# Reading an interface one change at a time: a minibinder against a putative quinol monooxygenase

## The target and its site

The target was a putative quinol monooxygenase from Actinomycetes; the sequence used may be one domain of a larger protein. The binder was a minibinder of 64 residues.

Target sequence: MERYVFAKVTARPGNGPALRAAAQRIVPATRAEDGCLAYGLFQSAEDENELWFSARWRDQDALDAHGVSAHVAVWLGEVDRLATGPVQVSVARDVSEGEGE

Starting design: MSEITAEDTVTIEEDDDGNEYVKYLLTIIKDGEIYSILIEYHDDVDESIESAKRFKELMLEALQ

Predicted structure:
Amino acid sequence: MERYVFAKVTARPGNGPALRAAAQRIVPATRAEDGCLAYGLFQSAEDENELWFSARWRDQDALDAHGVSAHVAVWLGEVDRLATGPVQVSVARDVSEGEGE
Amino acid sequence: MSEITAEDTVTIEEDDDGNEYVKYLLTIIKDGEIYSILIEYHDDVDESIESAKRFKELMLEALQ
Repeated sequence: MERYVFAKVTARPGNGPALRAAAQRIVPATRAEDGCLAYGLFQSAEDENELWFSARWRDQDALDAHGVSAHVAVWLGEVDRLATGPVQVSVARDVSEGEGE
Repeated sequence: MSEITAEDTVTIEEDDDGNEYVKYLLTIIKDGEIYSILIEYHDDVDESIESAKRFKELMLEALQ
């Protein structure tokens, strides 16, 4: 079953450009992962220090492999250094086609 | 020998509609470096706890 992921993270004051650059570096590697169906990185229009990710994964195994990949490990270290807190990740499913499905 | 410690927290919370969800915080310290992630699972509580347990196991295995 496909997995949808939404995440956000906020840079500490002054670290916005550095955090965005660190986030940008994982995009090509993540898109190349087996089972990555979609991957996007966004900057909040209201807070330049706030970044959002959206992703779609083929299945749970693909999502798990992403979470433990070398490029994500590097990214999490950058988050610890640059951000106000951990990346906040929400795992969701598509409910567009009806309630309770 | 690498020094790896892991701490995690599982919290069951309610949304505005009274539906339970799982917040999972995992912090791993490896050789003085900190890896932290916060995951919210908005699905069945028991399945979410199993997913969190599996993720922790995979992360620890990958960092060995």

Every structure here came from a model, and every effect on binding was predicted by scoring those modelled interfaces; nothing was measured in a laboratory.

The site on the target had two kinds of surface. One was a strand, Gln88 to Ala92, with Pro86 and Val87 leading into it and Arg93 just after it. The other was helical, with acidic residues (Asp61, Asp64, Asp80) set among small or greasy ones (Gly67, Val68, Ala73, Leu76).

The starting design met the first surface with its own third strand. The backbones of binder residues Leu38 and Glu40 hydrogen-bonded with target residues Val87, Val89 and Val91, while the side chains of Ile34, Tyr35, Ile37, Leu38 and Tyr41 packed against the target. A helix covered the second surface: binder Arg54 formed salt bridges with target Asp61 and Asp64, and Phe55, Leu58, Met59 and Ala62 packed nearby. In a loop between strand and helix, binder Asp43 paired with target Arg93.

Each design below was compared with the baseline, meaning the best design up to that point. A change was carried forward only if it became part of a new baseline.

## The paired strand

The first design carried Glu40Asn, in the middle of the binder's third strand, and was predicted to bind better than the starting design. Glu40 had met the target through its backbone, which hydrogen-bonded with Val89 and Val91. Asn40 kept those backbone bonds and added packing and a hydrogen bond to target Ser90. A likely reason is that a short, neutral, polar side chain suited Ser90 better than a charged one. Asn40 joined the baseline.

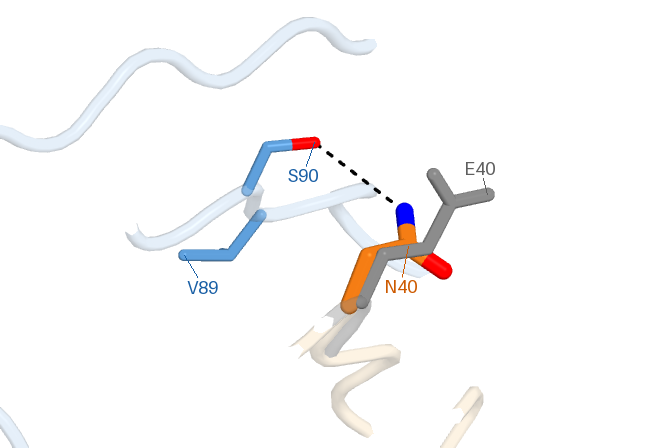
Close-up of Glu40Asn, with the old side chain in gray, the new one in orange, and target residues Val89 and Ser90 in blue. Each close-up shows one of several predicted models, with close polar atoms joined by dashes; a bond that most other predictions lack is treated as absent in the text.

## The helix face

Next came Ala62Pro, near the end of the binder's helix, and predicted affinity fell. In the baseline, Ala62 packed against target Val68. The model did not settle on a trustworthy placement for the proline design, so its new contacts cannot be read. Proline lacks the backbone hydrogen that helices use in their bonding, which may be why it did poorly here. Ala62 stayed.

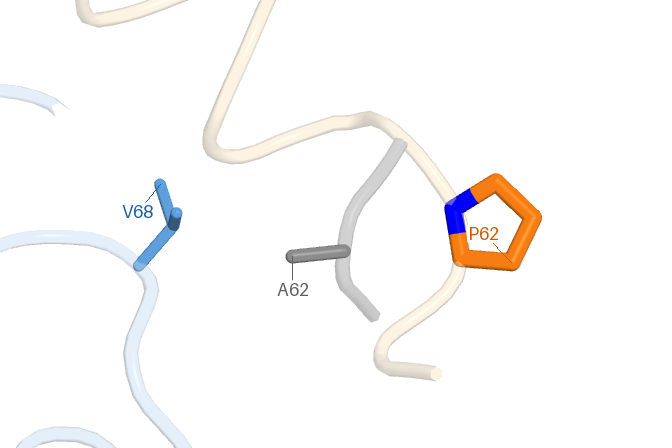
Close-up of Ala62Pro beside target residue Val68.

Phe55Thr, earlier in the same helix, also brought a predicted loss. Phe55 had packed on target Gly67 and Val68, placing an aromatic ring over a small, nonpolar patch. The modelled position of the Thr55 design was too uncertain to interpret. Threonine is smaller and more polar, so it probably offered this patch too little greasy surface. The baseline kept Phe55.

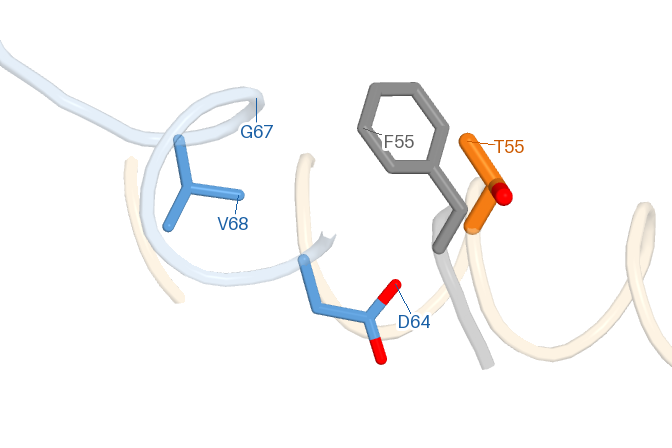
Close-up of Phe55Thr with target residues Asp64, Gly67 and Val68.

The following design had Met59Tyr, again on the helix, and it was predicted to bind worse. Met59 had packed against target Val68 with a flexible, unbranched side chain. No dependable arrangement emerged for Tyr59, so what it might have touched is unknown. The rigid ring, with its added hydroxyl, may have suited this nonpolar spot less well than methionine did. Met59 was retained.

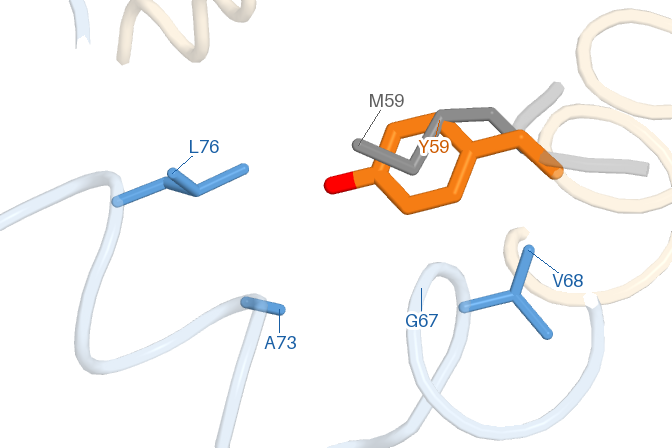
Close-up of Met59Tyr with target residues Gly67, Val68, Ala73 and Leu76.

## Along the strand

Ile34Trp returned to the start of the third strand, and here too the prediction was for weaker binding. Ile34 had packed alongside target Asp80. The tryptophan design gave no interface model firm enough to show a replacement contact. Tryptophan is much larger than isoleucine, and its bulk may have been hard to place here. Ile34 remained in the baseline.

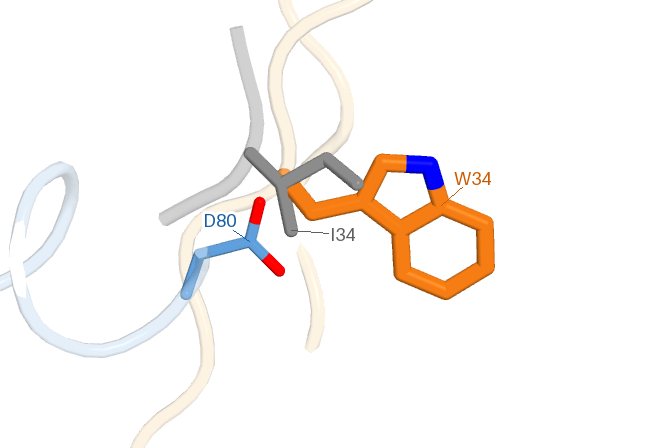
Close-up of Ile34Trp beside target residue Asp80.

With Ile37Glu, three residues along, predicted affinity fell by a large margin. Ile37 had packed on target Val89, one greasy side chain against another. The model could not place the Glu37 design reliably, so its contacts remain unknown. The probable problem was a negative charge where the target offered a nonpolar partner. The change was dropped.

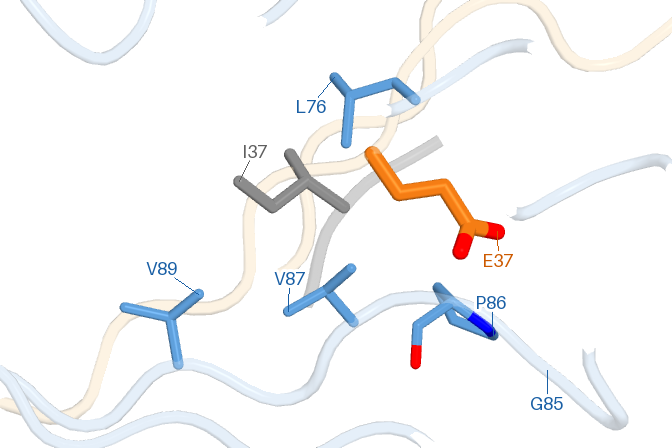
Close-up of Ile37Glu, with the variant laid onto the earlier design's pose, and target residues Leu76, Gly85, Pro86, Val87 and Val89.

Ser36Leu tested the neighboring position, and the result was a predicted loss. Ser36 had made only light contact with target Leu76 and Pro86. Both partners are nonpolar, so leucine might look like a natural match, yet its design had no well-defined modelled pose. One possible reason is that the extra bulk was difficult to accommodate where a small serine had sat. Ser36 stayed in place.

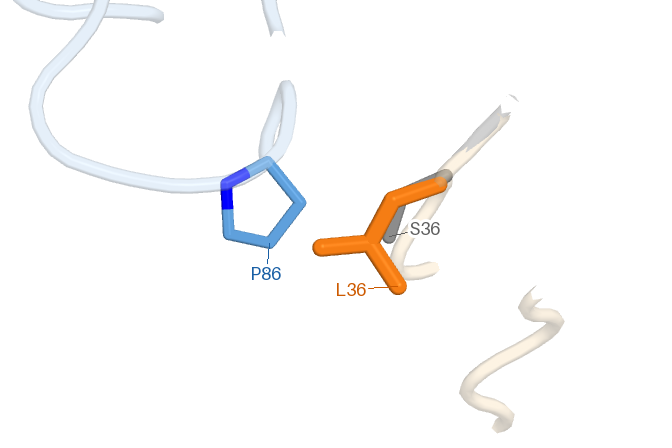
Close-up of Ser36Leu beside target residue Pro86.

Another design went back to position 37 with Ile37Leu, and its predicted binding was about level with the baseline. Ile37 packed on target Val89, whereas Leu37 packed on target Leu76 instead. The two side chains are similar in size and both are greasy, which plausibly explains why one contact could stand in for the other. With no predicted gain, Ile37 was kept.

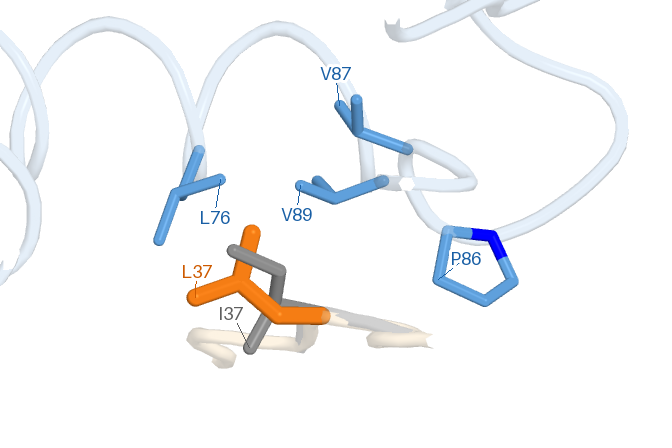
Close-up of Ile37Leu with target residues Leu76, Pro86, Val87 and Val89.

Ile39Phe, also on the third strand, left predicted affinity essentially unchanged. Ile39 had only brushed target Val89 and Val91. Phe39 packed more firmly on Val89, but the hydrogen bond between binder Asn40 and target Ser90 disappeared from the model. The gain and the loss may have offset each other. The baseline still carried Ile39.

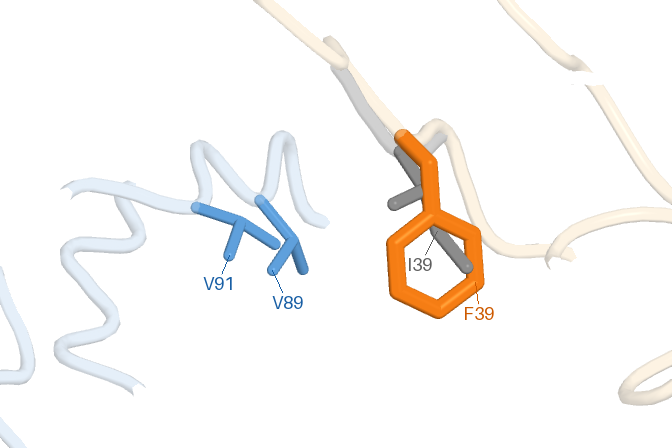
Close-up of Ile39Phe with target residues Val89 and Val91.

At the same position, Ile39Val was predicted to bind worse. Val39, like Phe39, packed on target Val89, where Ile39 had made only slight contact. The contacts therefore do not explain the loss, and they are a reminder that an added contact need not mean a better prediction. Ile39 was retained once more.

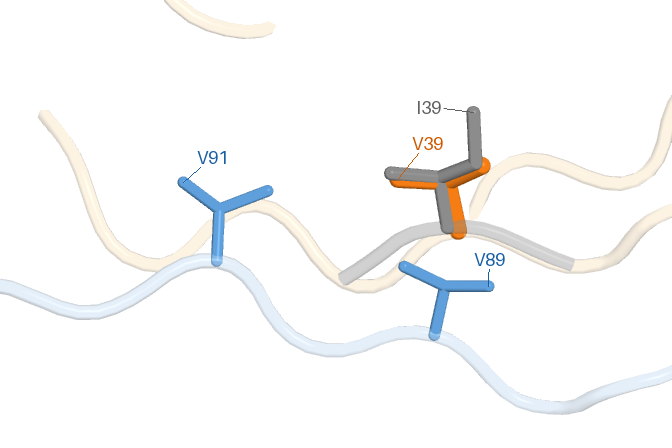
Close-up of Ile39Val with target residues Val89 and Val91.

## The chain end, the helix and the second strand

Met1Gly changed the first residue of the binder, and the result was a predicted gain. Neither Met1 nor Gly1 held a steady contact with the target, and no other contact was seen to change. The interface thus gives no reason for the improvement. Gly1 entered the baseline alongside Asn40.

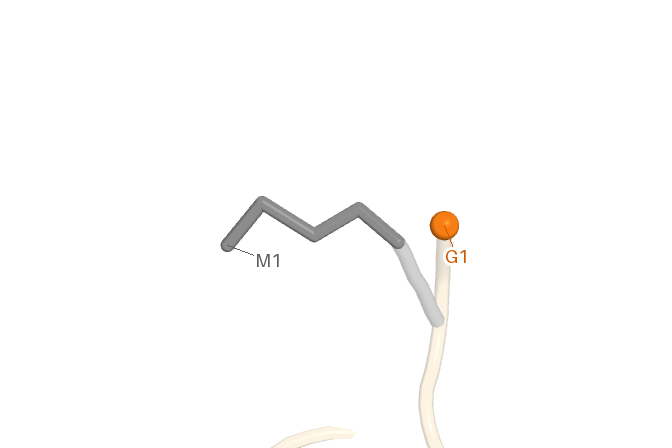
Close-up of Met1Gly, with no target residue close enough to be drawn.

Met59Trp brought a second aromatic to this helix position, and predicted affinity fell. Met59 had packed on target Val68; Trp59 reached both Val68 and Leu76. Elsewhere, however, binder Phe55 lost its packing on Val68. The larger ring may have taken up space that Phe55 had shared. Met59 stayed.

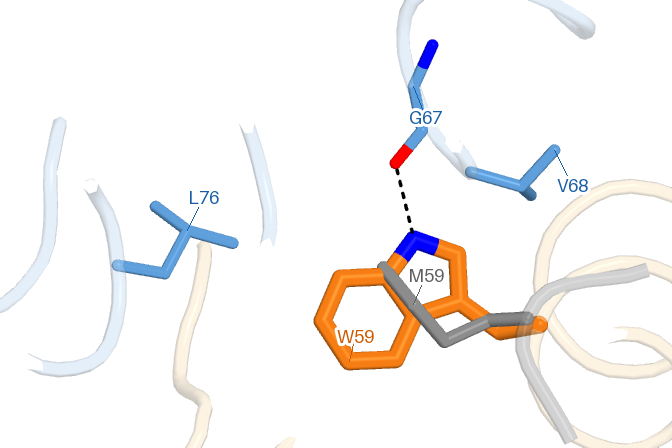
Close-up of Met59Trp with target residues Gly67, Val68 and Leu76.

Ile28Val lay on the binder's second strand, away from the target, and the design was predicted to bind better. Neither side chain made a lasting contact with the target. The model did show a salt bridge between binder Asp43 and target Arg93 that was absent from the baseline it was compared with. How a change at position 28 would produce that is not clear from the contacts, so the link is only an association. Val28 was carried forward with Gly1 and Asn40.

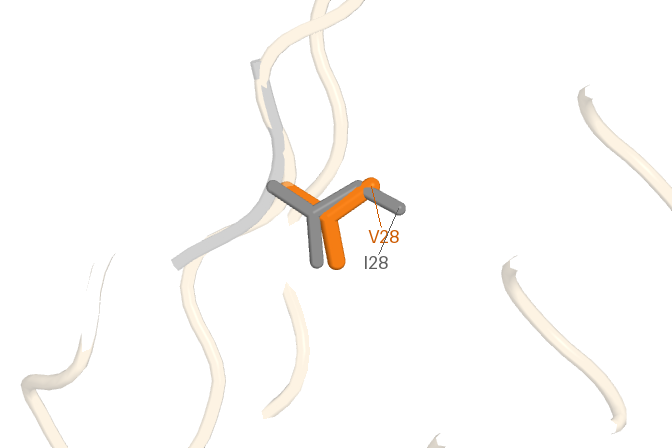
Close-up of Ile28Val, with no target residue close enough to be drawn.

Lys23Ser, on the same strand, made no real difference to predicted binding. Lys23 had no steady partner on the target, and Ser23 had none either. Removing a positive charge that was not engaged with the target would be expected to matter little, which fits the result. Lys23 was kept.

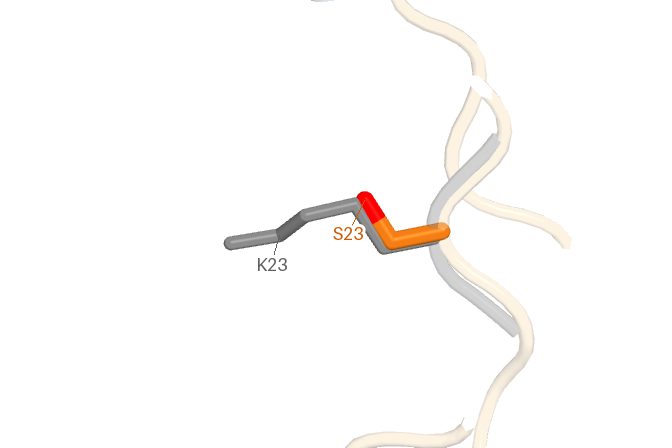
Close-up of Lys23Ser, with no target residue close enough to be drawn.

## Strand, helix and connecting loop

Ile34Ala revisited the start of the third strand, this time with a smaller side chain, and was predicted to bind worse. Ala34 still packed beside target Asp80. Around it, binder Tyr35 gained packing on Gly77, Asn40 a hydrogen bond to Ser90, and Leu58 packing on Val68, while Leu38 lost its contact with Pro86. Despite more gains than losses in that list, the prediction went down. Alanine's smaller nonpolar surface is a plausible cause. Ile34 remained.

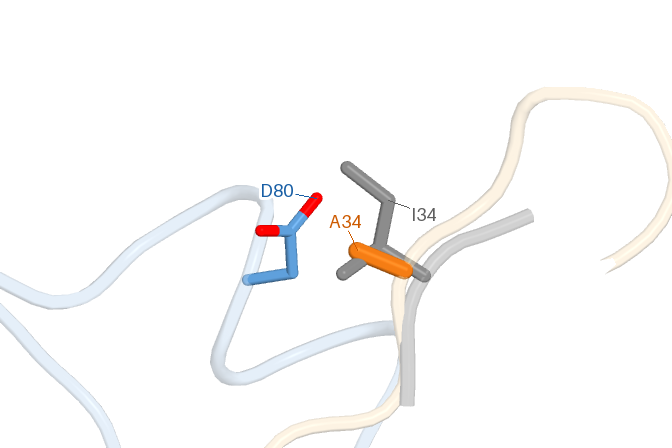
Close-up of Ile34Ala beside target residue Asp80.

Leu58Phe, on the helix, produced a large predicted loss. Leu58 had packed against target Asp64, and Phe58 touched both Asp64 and Val68. Binder Tyr35 also gained packing on Gly77, but Phe55 lost Val68. Perhaps the bulkier ring at 58 displaced Phe55 from that shared partner. Leu58 was kept.

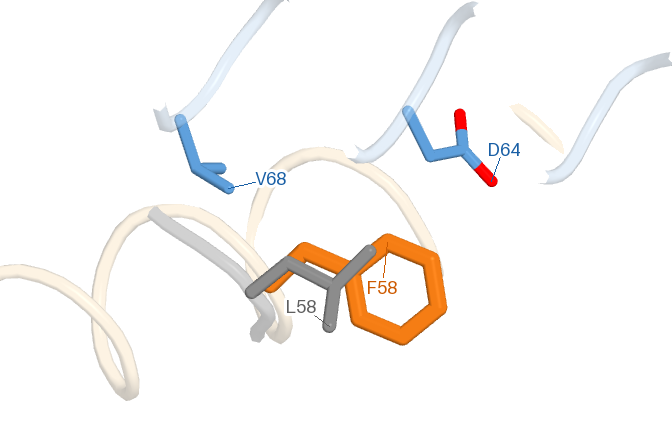
Close-up of Leu58Phe with target residues Asp64 and Val68.

Asp43Leu altered the loop after the third strand, and predicted affinity rose. Asp43 had formed a salt bridge with target Arg93. Leu43 gave that up and packed on target Arg3, Ala92 and Arg93. Binder Ile39 also gained packing on Val89, and Glu47 a salt bridge with Arg3. Leucine can pack against the carbon-rich part of an arginine side chain, so the broader packing may have outweighed the lost charge pair. Leu43 joined the baseline.

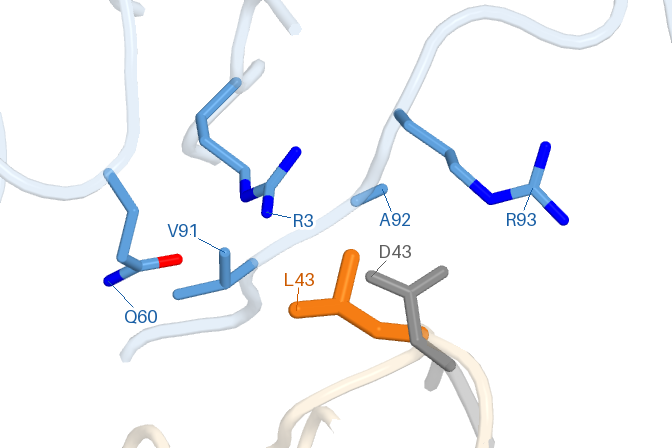
Close-up of Asp43Leu with target residues Arg3, Gln60, Val91, Ala92 and Arg93.

That last baseline was the best design overall, combining Met1Gly/Ile28Val/Glu40Asn/Asp43Leu. It was predicted to bind far better than the starting design, and its modelled interface was well defined.

Final design: GSEITAEDTVTIEEDDDGNEYVKYLLTVIKDGEIYSILINYHLDVDESIESAKRFKELMLEALQ

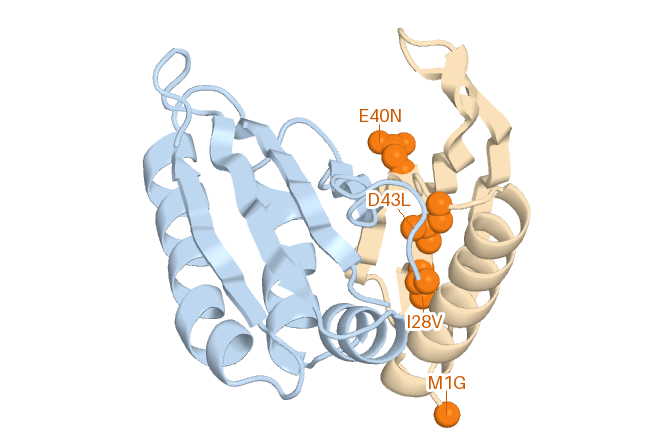
The whole final complex, with the target in pale blue, the binder in pale orange, and the side chains that differ from the starting design as orange spheres.

## What this target wants from a binder

The predictions favor a binder strand that pairs, backbone to backbone, with target residues Val87, Val89 and Val91. On that strand, position 37 needs a greasy side chain: isoleucine and leucine were predicted to be about equal, while glutamate was much worse. Position 34 favored isoleucine over both the larger tryptophan and the smaller alanine. Position 36 favored serine over leucine. At position 39, isoleucine and phenylalanine were level and valine was worse, for reasons the contacts do not reveal. Position 40, facing Ser90, favored asparagine over glutamate. Its packing on Ser90 persisted in the final model, though the hydrogen bond seen earlier did not.

On the helix, the predictions favor phenylalanine at 55, leucine at 58, methionine at 59 and alanine at 62. The changes to avoid are a small polar residue at 55, a larger aromatic at 58 or 59, and proline at 62. Two of those aromatics gained contacts of their own while Phe55 lost Val68, so a new contact should be weighed against what its neighbors give up. Arg54, which kept a salt bridge with target Asp61 in the final model, suits the acidic part of this surface, although no other residue was tried there.

In the loop, leucine at 43 was favored over aspartate. Acidic residues still had a place nearby: in the final model, binder Asp44 paired with target Arg93 and Glu47 with target Arg3. Those two positions were not varied, so their individual value is unknown.

Finally, glycine at position 1 and valine at position 28 were each predicted to help without touching the target. Positions away from the interface are therefore worth testing, but these results offer no contact-based rule for choosing their residues.